# Designing a minibinder against a bacterial toxin

The target is a bacterial toxin, or possibly one domain of it: MTRKIRFTRNARKHKIGQTHALFVIENNEPLRMPGLLDCESKLLWIGVDDRGLELEIMGIESADEIFLIHVMPTAFIKRGRDEY

The starting minibinder: MSERERLRKLFDRYFKFKSEKQANERFNLFLQLAETLSETKNFEEFNKKLDGFSLDELKFIYSIIKRIGSYFLSDKSASEIAEYLEKRIKELQ

Modelled complex:
Amino acid sequence: MTRKIRFTRNARKHKIGQTHALFVIENNEPLRMPGLLDCESKLLWIGVDDRGLELEIMGIESADEIFLIHVMPTAFIKRGRDEY
Amino acid sequence: MSERERLRKLFDRYFKFKSEKQANERFNLFLQLAETLSETKNFEEFNKKLDGFSLDELKFIYSIIKRIGSYFLSDKSASEIAEYLEKRIKELQ
């Protein structure tokens, strides 16, 4: 059953339009990150949107909804990376 | 693409190593950390399992928690683990 997707205020922080995020979600399998200790499971999508911009999207899965808590270009993720 | 392969792709976005051997060893450490956390009921149990890691491994685990900890932990839990790791690393230096 397809769950309803909701955008939280934090997911809109980087001003990525909802249609772009939904494109990535519809065209990529999520990676399920198990919730550990006091945390619920999270879903992670990484993929290229309809404009060619690669996005990272994270959501919290509930019984009938997915709450997106994070949507941003992956270029922002690479800031602060160290080389080992 | 399997979940392991997608998780490796995520890992490779955040960490770069000078050899494939080193990258594989560090990815295996990441998998071990994730498995340890998934088997852990509480903070105290997790802290006991950290005793099984060397100083070098703990430093890398710290970088994992700081960079991608929020992917599988609450912000509060990630912060608490990071603080504990800072203390442990300082004690072992």
């Amino acid at each position: 059953m397809t769950r309803k997707i909701r955008f939280t205020r934090n997911a809109r922080k980087h001003k990525i339009g909802q249609t772009h995020a939904l494109f990535v979600i519809e065209n990529n399998e999520p990676l399920r990150m198990p919730g550990l200790l006091d945390c619920e499971s999270k879903l992670l999508w990484i993929g290229v949107d309809d404009r060619g911009l690669e996005l990272e999207i994270m959501g919290i899965e509930s019984a009938d909804e997915i709450f997106l808590i994070h949507v941003m270009p992956t270029a922002f993720i690479k800031r602060g990376r160290d080389e080992y | 693409m399997s979940e392991r392969e997608r998780l490796r792709k995520l890992f490779d976005r955040y960490f770069k190593f000078k050899s494939e051997k080193q990258a594989n060893e560090r990815f295996n450490l990441f998998l071990q950390l994730a498995e340890t956390l998934s088997e852990t009921k509480n903070f105290e149990e997790f802290n006991k399992k950290l005793d099984g890691f060397s100083l070098d491994e703990l430093k890398f685990i710290y970088s994992i928690i700081k960079r991608i900890g929020s992917y599988f932990l609450s912000d509060k839990s990630a912060s608490e683990i990071a603080e504990y790791l800072e203390k442990r690393i300082k004690e072992l230096q």

Every structure and every effect on binding described here is computed, so each is a plausible estimate rather than a measurement.

## 1. E3P, K16I and Q22F

What happens when the binder takes E3P in helix 1, K16I in the following loop and Q22F in helix 2? The mutant ranks about level with the start, which remains the incumbent. P3 largely loses touch with target L31, and I16 trades target E83 and a backbone hydrogen bond with Y84 for packing against R79 and R81. F22 settles against target Y84, perhaps offsetting the losses.

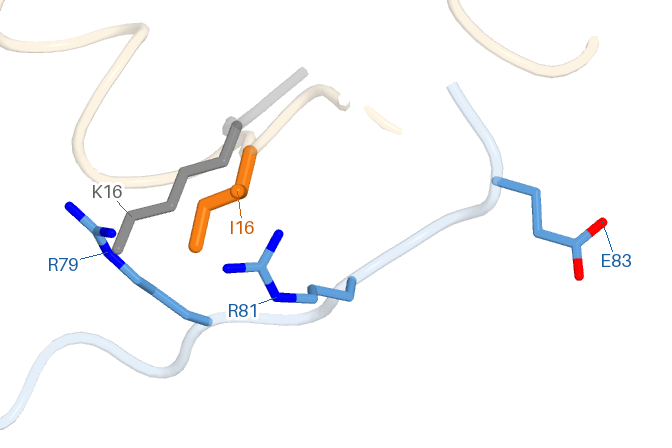
K16I is shown with the old side chain in gray, the new one in orange, and target R79, R81 and E83 in blue. Each close-up shows one of several predicted models, with close polar atoms joined by dashes; a bond that most other predictions lack is treated as absent in the text.

## 2. L10F and Y14H

How does helix 1 respond to L10F and Y14H? The pair is expected to enhance affinity, and this mutant becomes the incumbent. Where L10 meets target L44, the larger F10 also reaches M33 and I46, while H14 keeps the tyrosine's contact with target I77. Fuller coverage of a hydrophobic patch is a likely explanation, though neither mutation is tested alone.

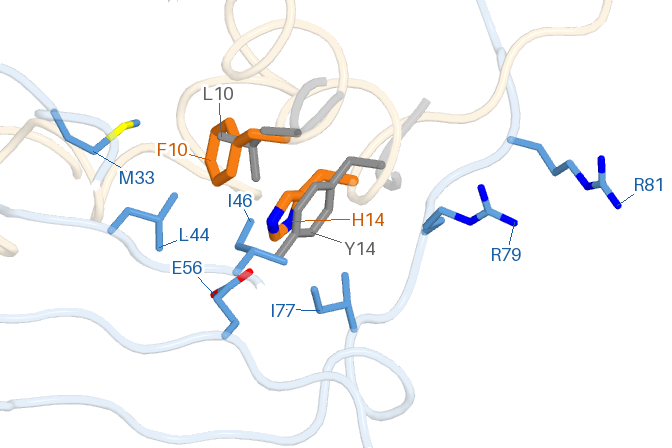
L10F and Y14H appear with target residues including M33, L44, I46 and I77.

## 3. H14R and Y71F

What if H14R in helix 1 is paired with Y71F in helix 4? Predicted affinity hardly moves, and the incumbent stays. F71 still touches target M58 but loses the tyrosine's packing and hydrogen bond with E56. Meanwhile R14 keeps target I77 and forms a salt bridge with that same E56, so one polar partner may be replacing another.

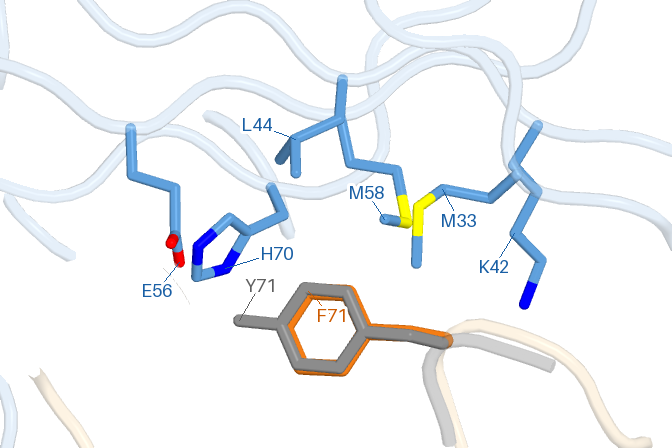
Y71F is drawn among target residues including E56, M58 and H70.

## 4. F10K and L37A

Where do F10K in helix 1 and L37A in helix 2 leave the design? It ranks lower and is set aside. In the incumbent, F10 covers target M33, L44 and I46, and binder L37 rests on target L36 and L37. The mutant cannot be placed reliably, so we can only infer that a charged lysine and a short alanine serve these hydrophobic surfaces poorly.

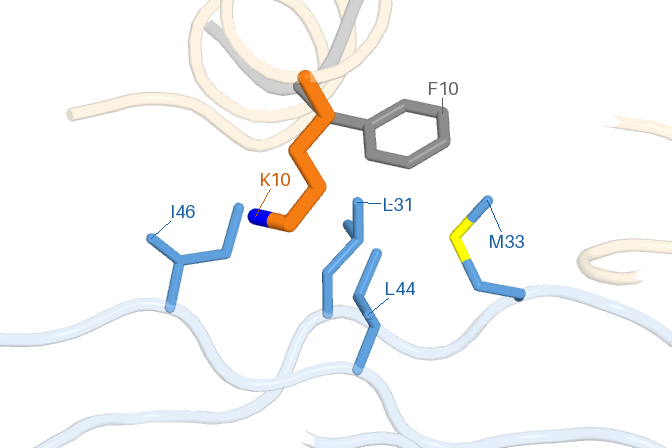
The site of F10K is shown with target L31, M33, L44 and I46.

## 5. R6K, N42S and S77K

Do R6K in helix 1, N42S in a loop and S77K in helix 5 shift the ranking? Not appreciably, so none is kept. K6 replaces the arginine's hydrogen bonds to the backbone of target E29 and P30 with a salt bridge to E29. K77 exchanges the serine's bond to target D38 for one to the backbone of target L37, and position 42 stays peripheral. These look like even trades.

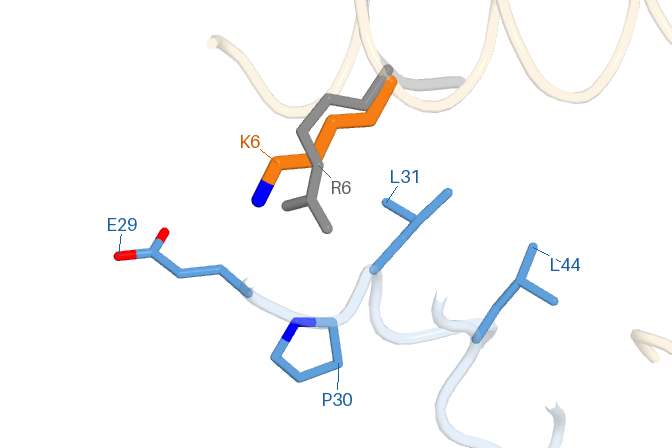
R6K appears beside target E29, P30, L31 and L44.

## 6. D12V, L37I and R67P

What should we expect from D12V, L37I and R67P, in helices 1, 2 and 4? The mutant is predicted to bind more weakly, and the incumbent holds. Beforehand, D12 makes a backbone hydrogen bond to target R79, binder L37 lies against target L36 and L37, and R67 only grazes the target. No dependable arrangement emerges afterward. Proline interrupts a helix's hydrogen bonding, making R67P a suspect, but the other mutations may contribute.

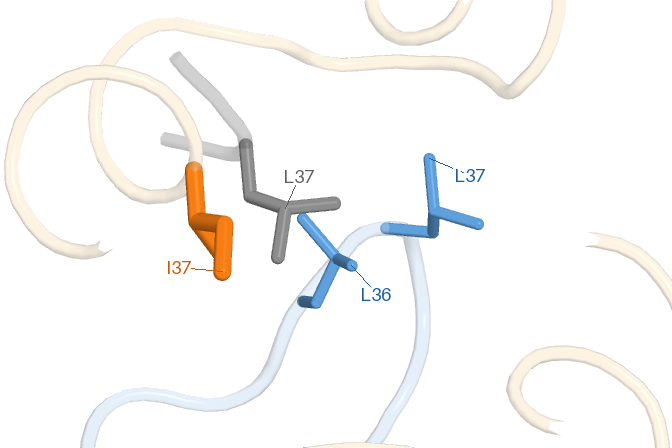
The binder's L37I is shown with target L36 and L37.

## 7. R6Y and R13W

Suppose two arginines in helix 1 turn aromatic, through R6Y and R13W: what follows? The mutant underperforms in silico and is dropped. Y6 moves from target E29 and P30 to L31 and the strand from L44 to I46. W13 loses target I46, gains T74, and hydrogen-bonds to E54 in place of the old salt bridge, which passes to binder K9. With so much new packing, the contacts do not readily explain the decline.

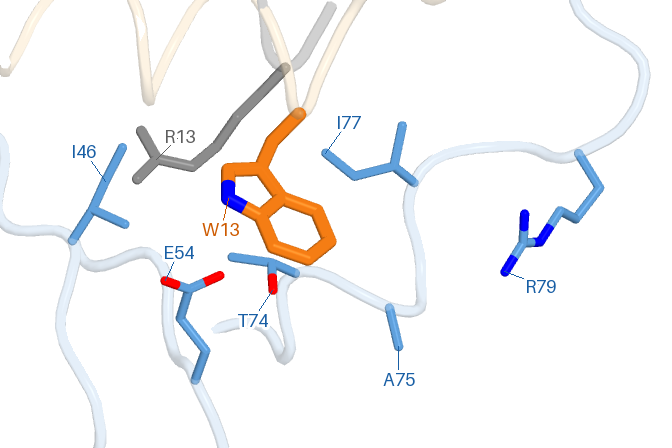
R13W is drawn with target residues including I46, E54, T74 and I77.

## 8. F15Y, L37I and L73K

How do the loop mutations F15Y and L73K fare alongside L37I in helix 2? Together they are expected to reduce affinity, so the incumbent stands. Y15 gains packing against target G80, but I37 and K73 both let go of target L37 while keeping L36. Binder R13 also loses target I46. Thinner hydrophobic contact may outweigh the new hydrogen bonds, such as that from K73's backbone to target K42.

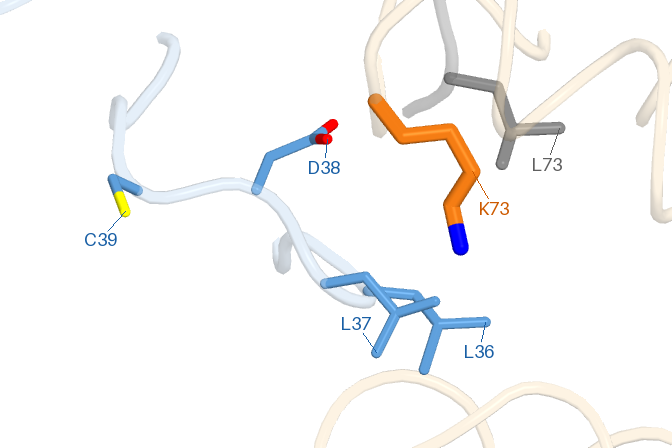
L73K appears with target L36, L37, D38 and C39.

## 9. L73Y and S74Y

What about adjacent tyrosines, L73Y and S74Y, in the loop after helix 4? This mutant ranks lower and goes no further. Y73 makes a backbone hydrogen bond to target K42 but gives up the leucine's packing against target L36 and L37. Y74 reaches target E40 and I60 at the expense of the serine's bond to D38. The original pair probably fits this target loop more closely.

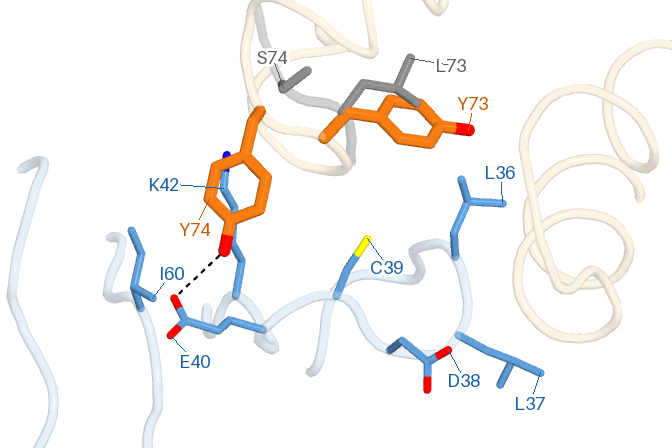
L73Y and S74Y are shown with target L36 through E40, K42 and I60.

## 10. R13I and K59R

Which way do R13I in helix 1 and K59R in helix 4 move the design? It is predicted to bind far more tightly and takes over as incumbent. I13 retains target I46 and I77, adds T74, and makes a backbone hydrogen bond to R81. Binder K9 inherits the salt bridge with target E54, while R59 loses the lysine's hold on target Y84. A compact hydrophobic residue plausibly suits the surface facing position 13, although the mutations are not separated.

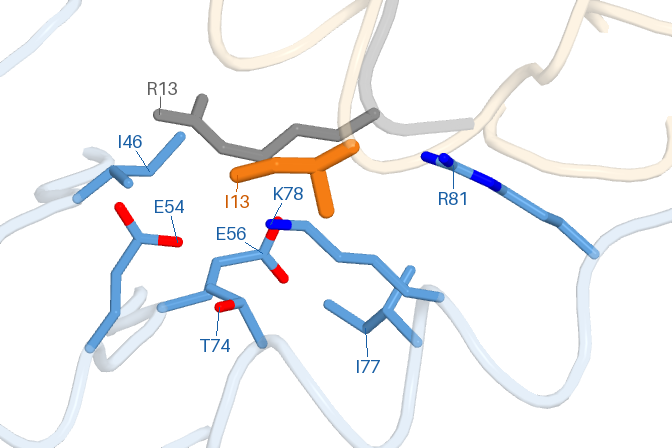
R13I is drawn among target residues including I46, E54, T74, I77 and R81.

## 11. R6H, F17V and R67Q

What comes of R6H in helix 1, F17V in the next loop and R67Q in helix 4? The mutant ranks far lower and is discarded. H6 forfeits the salt bridge with target E29, V17 loses the ring's contact with target Y84, and Q67 shifts from target R81 toward K78, R79 and G80. Binder D12 and I13 also lose their backbone bonds to target R81, and F15 leaves Y84, suggesting a disturbed grip on the target's tail.

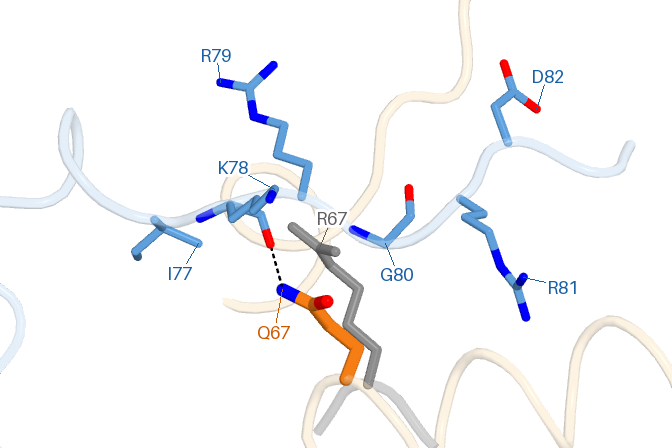
R67Q appears beside the target stretch from I77 to D82.

## 12. N42F, F43V and R59K

Does anything change with N42F in a loop, F43V in helix 3 and R59K in helix 4? Yes, the mutant outperforms the incumbent in silico and replaces it. None of these positions holds the target firmly before or after, with V43 merely brushing target L36. Nearby, however, binder L37 gains target G35, and binder T40 forms a backbone hydrogen bond with target L37, so the benefit may be indirect. The return of K59 also suggests that the earlier gain owes more to R13I.

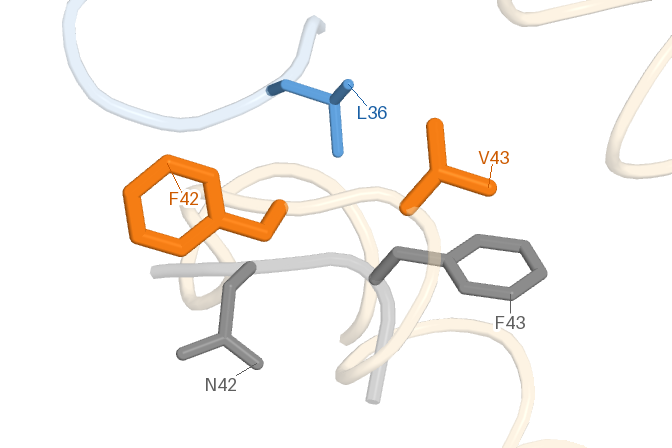
N42F and F43V are shown with target L36.

## 13. E3V and K41W

How does the binder take E3V in helix 1 with K41W in the loop after helix 2? Weaker binding is predicted, and neither mutation is carried forward. V3 touches target L31 just as the glutamate does, and W41 lies against target L37 and D38, which the lysine only skims. These contacts offer no clear reason for the result.

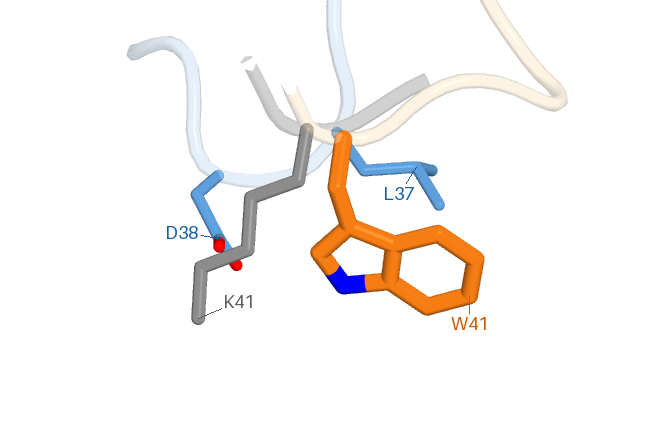
K41W is drawn with target L37 and D38.

## 14. R6H and I13T

What is the effect of R6H and I13T, both in helix 1? They are expected to reduce affinity, leaving the incumbent in place. H6 still touches target E29 but makes no salt bridge. The smaller, more polar T13 keeps target T74 and I77 while losing I46 and the backbone bond to R81. Either loss could matter, as could the rearranged contacts along target P34 to L37.

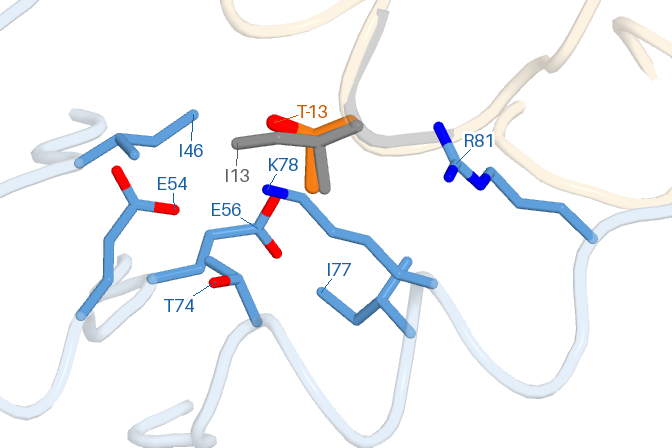
I13T appears with target residues including I46, T74, I77 and R81.

## 15. S38D and Y71H

Where does a mutant with S38D in helix 2 and Y71H in helix 4 land? It roughly ties with the incumbent, which is retained. D38 engages more than the serine does, touching target P34 and hydrogen-bonding to the backbone of G35. H71 preserves the bond to target E56 and contact with M58, but its smaller ring no longer reaches L44. Gain and loss may cancel.

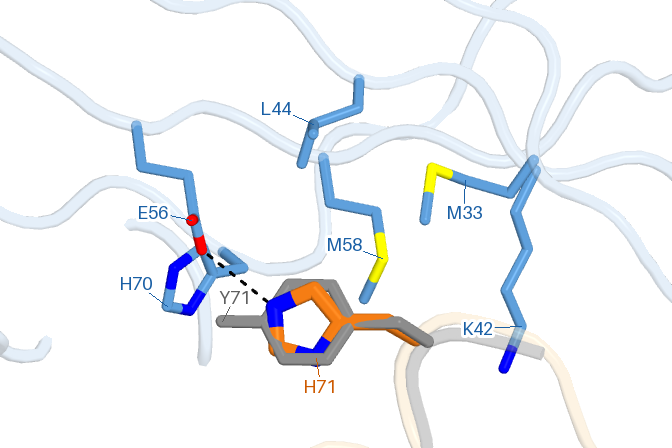
Y71H is shown among target residues including L44, E56 and M58.

## 16. M1Y, K16F and Q22R

What follows from M1Y at the binder's N terminus, K16F in the loop after helix 1 and Q22R in helix 2? The mutant is predicted to bind far more weakly and is not adopted. In the incumbent, M1 and Q22 sit at the fringe, whereas K16 lies against target R81 and E83 and pairs its backbone with Y84. The mutant's placement is too uncertain to read new contacts. Disruption around the target's tail is possible, though the earlier tolerance of K16I argues against a strict need for lysine.

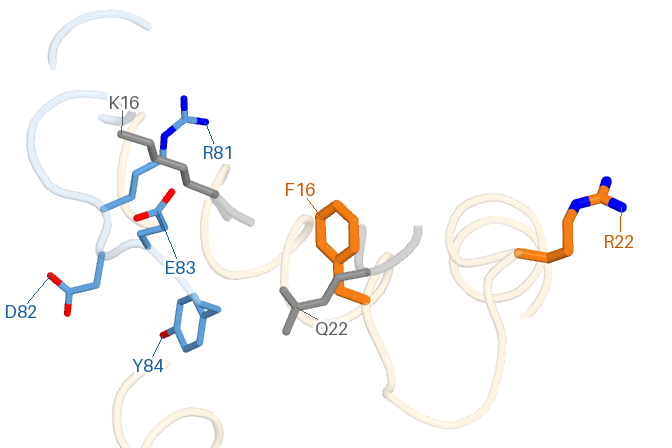
K16F and Q22R are overlaid on the incumbent's pose, beside target R81, D82, E83 and Y84.

## What this target wants from a binder

The best design overall is mutant 12, which carries L10F, R13I, Y14H, N42F and F43V. It ranks far higher than the start, and its interface is predicted with confidence.

Its sequence: MSERERLRKFFDIHFKFKSEKQANERFNLFLQLAETLSETKFVEEFNKKLDGFSLDELKFIYSIIKRIGSYFLSDKSASEIAEYLEKRIKELQ

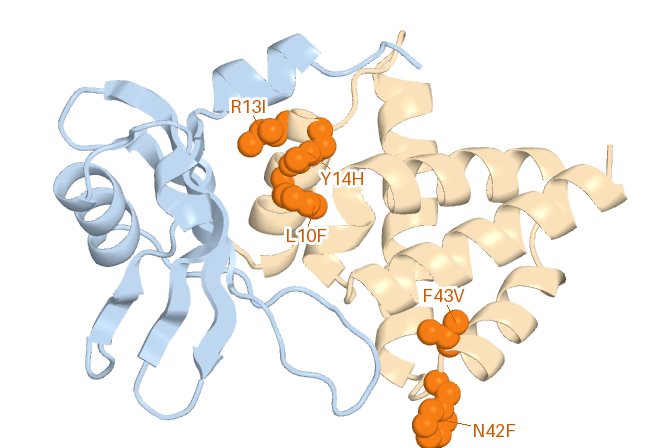
The whole final complex shows the target in pale blue and the binder in pale orange, with side chains that differ from the start as orange spheres.

The predictions favor a hydrophobic face on helix 1, with an aromatic F10 against target M33 and L44 and a compact I13 against target I46, T74 and I77. Positive side chains border it, R6 and K9 pairing with target E29 and E54. Target E56 takes hydrogen bonds from H14 and Y71, and position 71 appears to accept other rings that keep contact with target M58.

They also favor holding two target loops. Binder L37, F72 and L73 supply hydrophobic packing along target M33 to L36, with a backbone bond from T40 alongside. At the target's tail, the binder's aromatic F15 and F17 meet Y84, its long R67 lies against R81, and the backbones of positions 12, 13 and 16 add hydrogen bonds.

Because the mutations come in groups, the cautions are inferences. The predictions disfavor mutants with charge at binder position 10, threonine or tryptophan at 13, no positive charge at 6, a small residue at 17, or replacements for L37, R67 or L73. Nor do they reliably reward extra bulk at the rim, even when it adds contacts.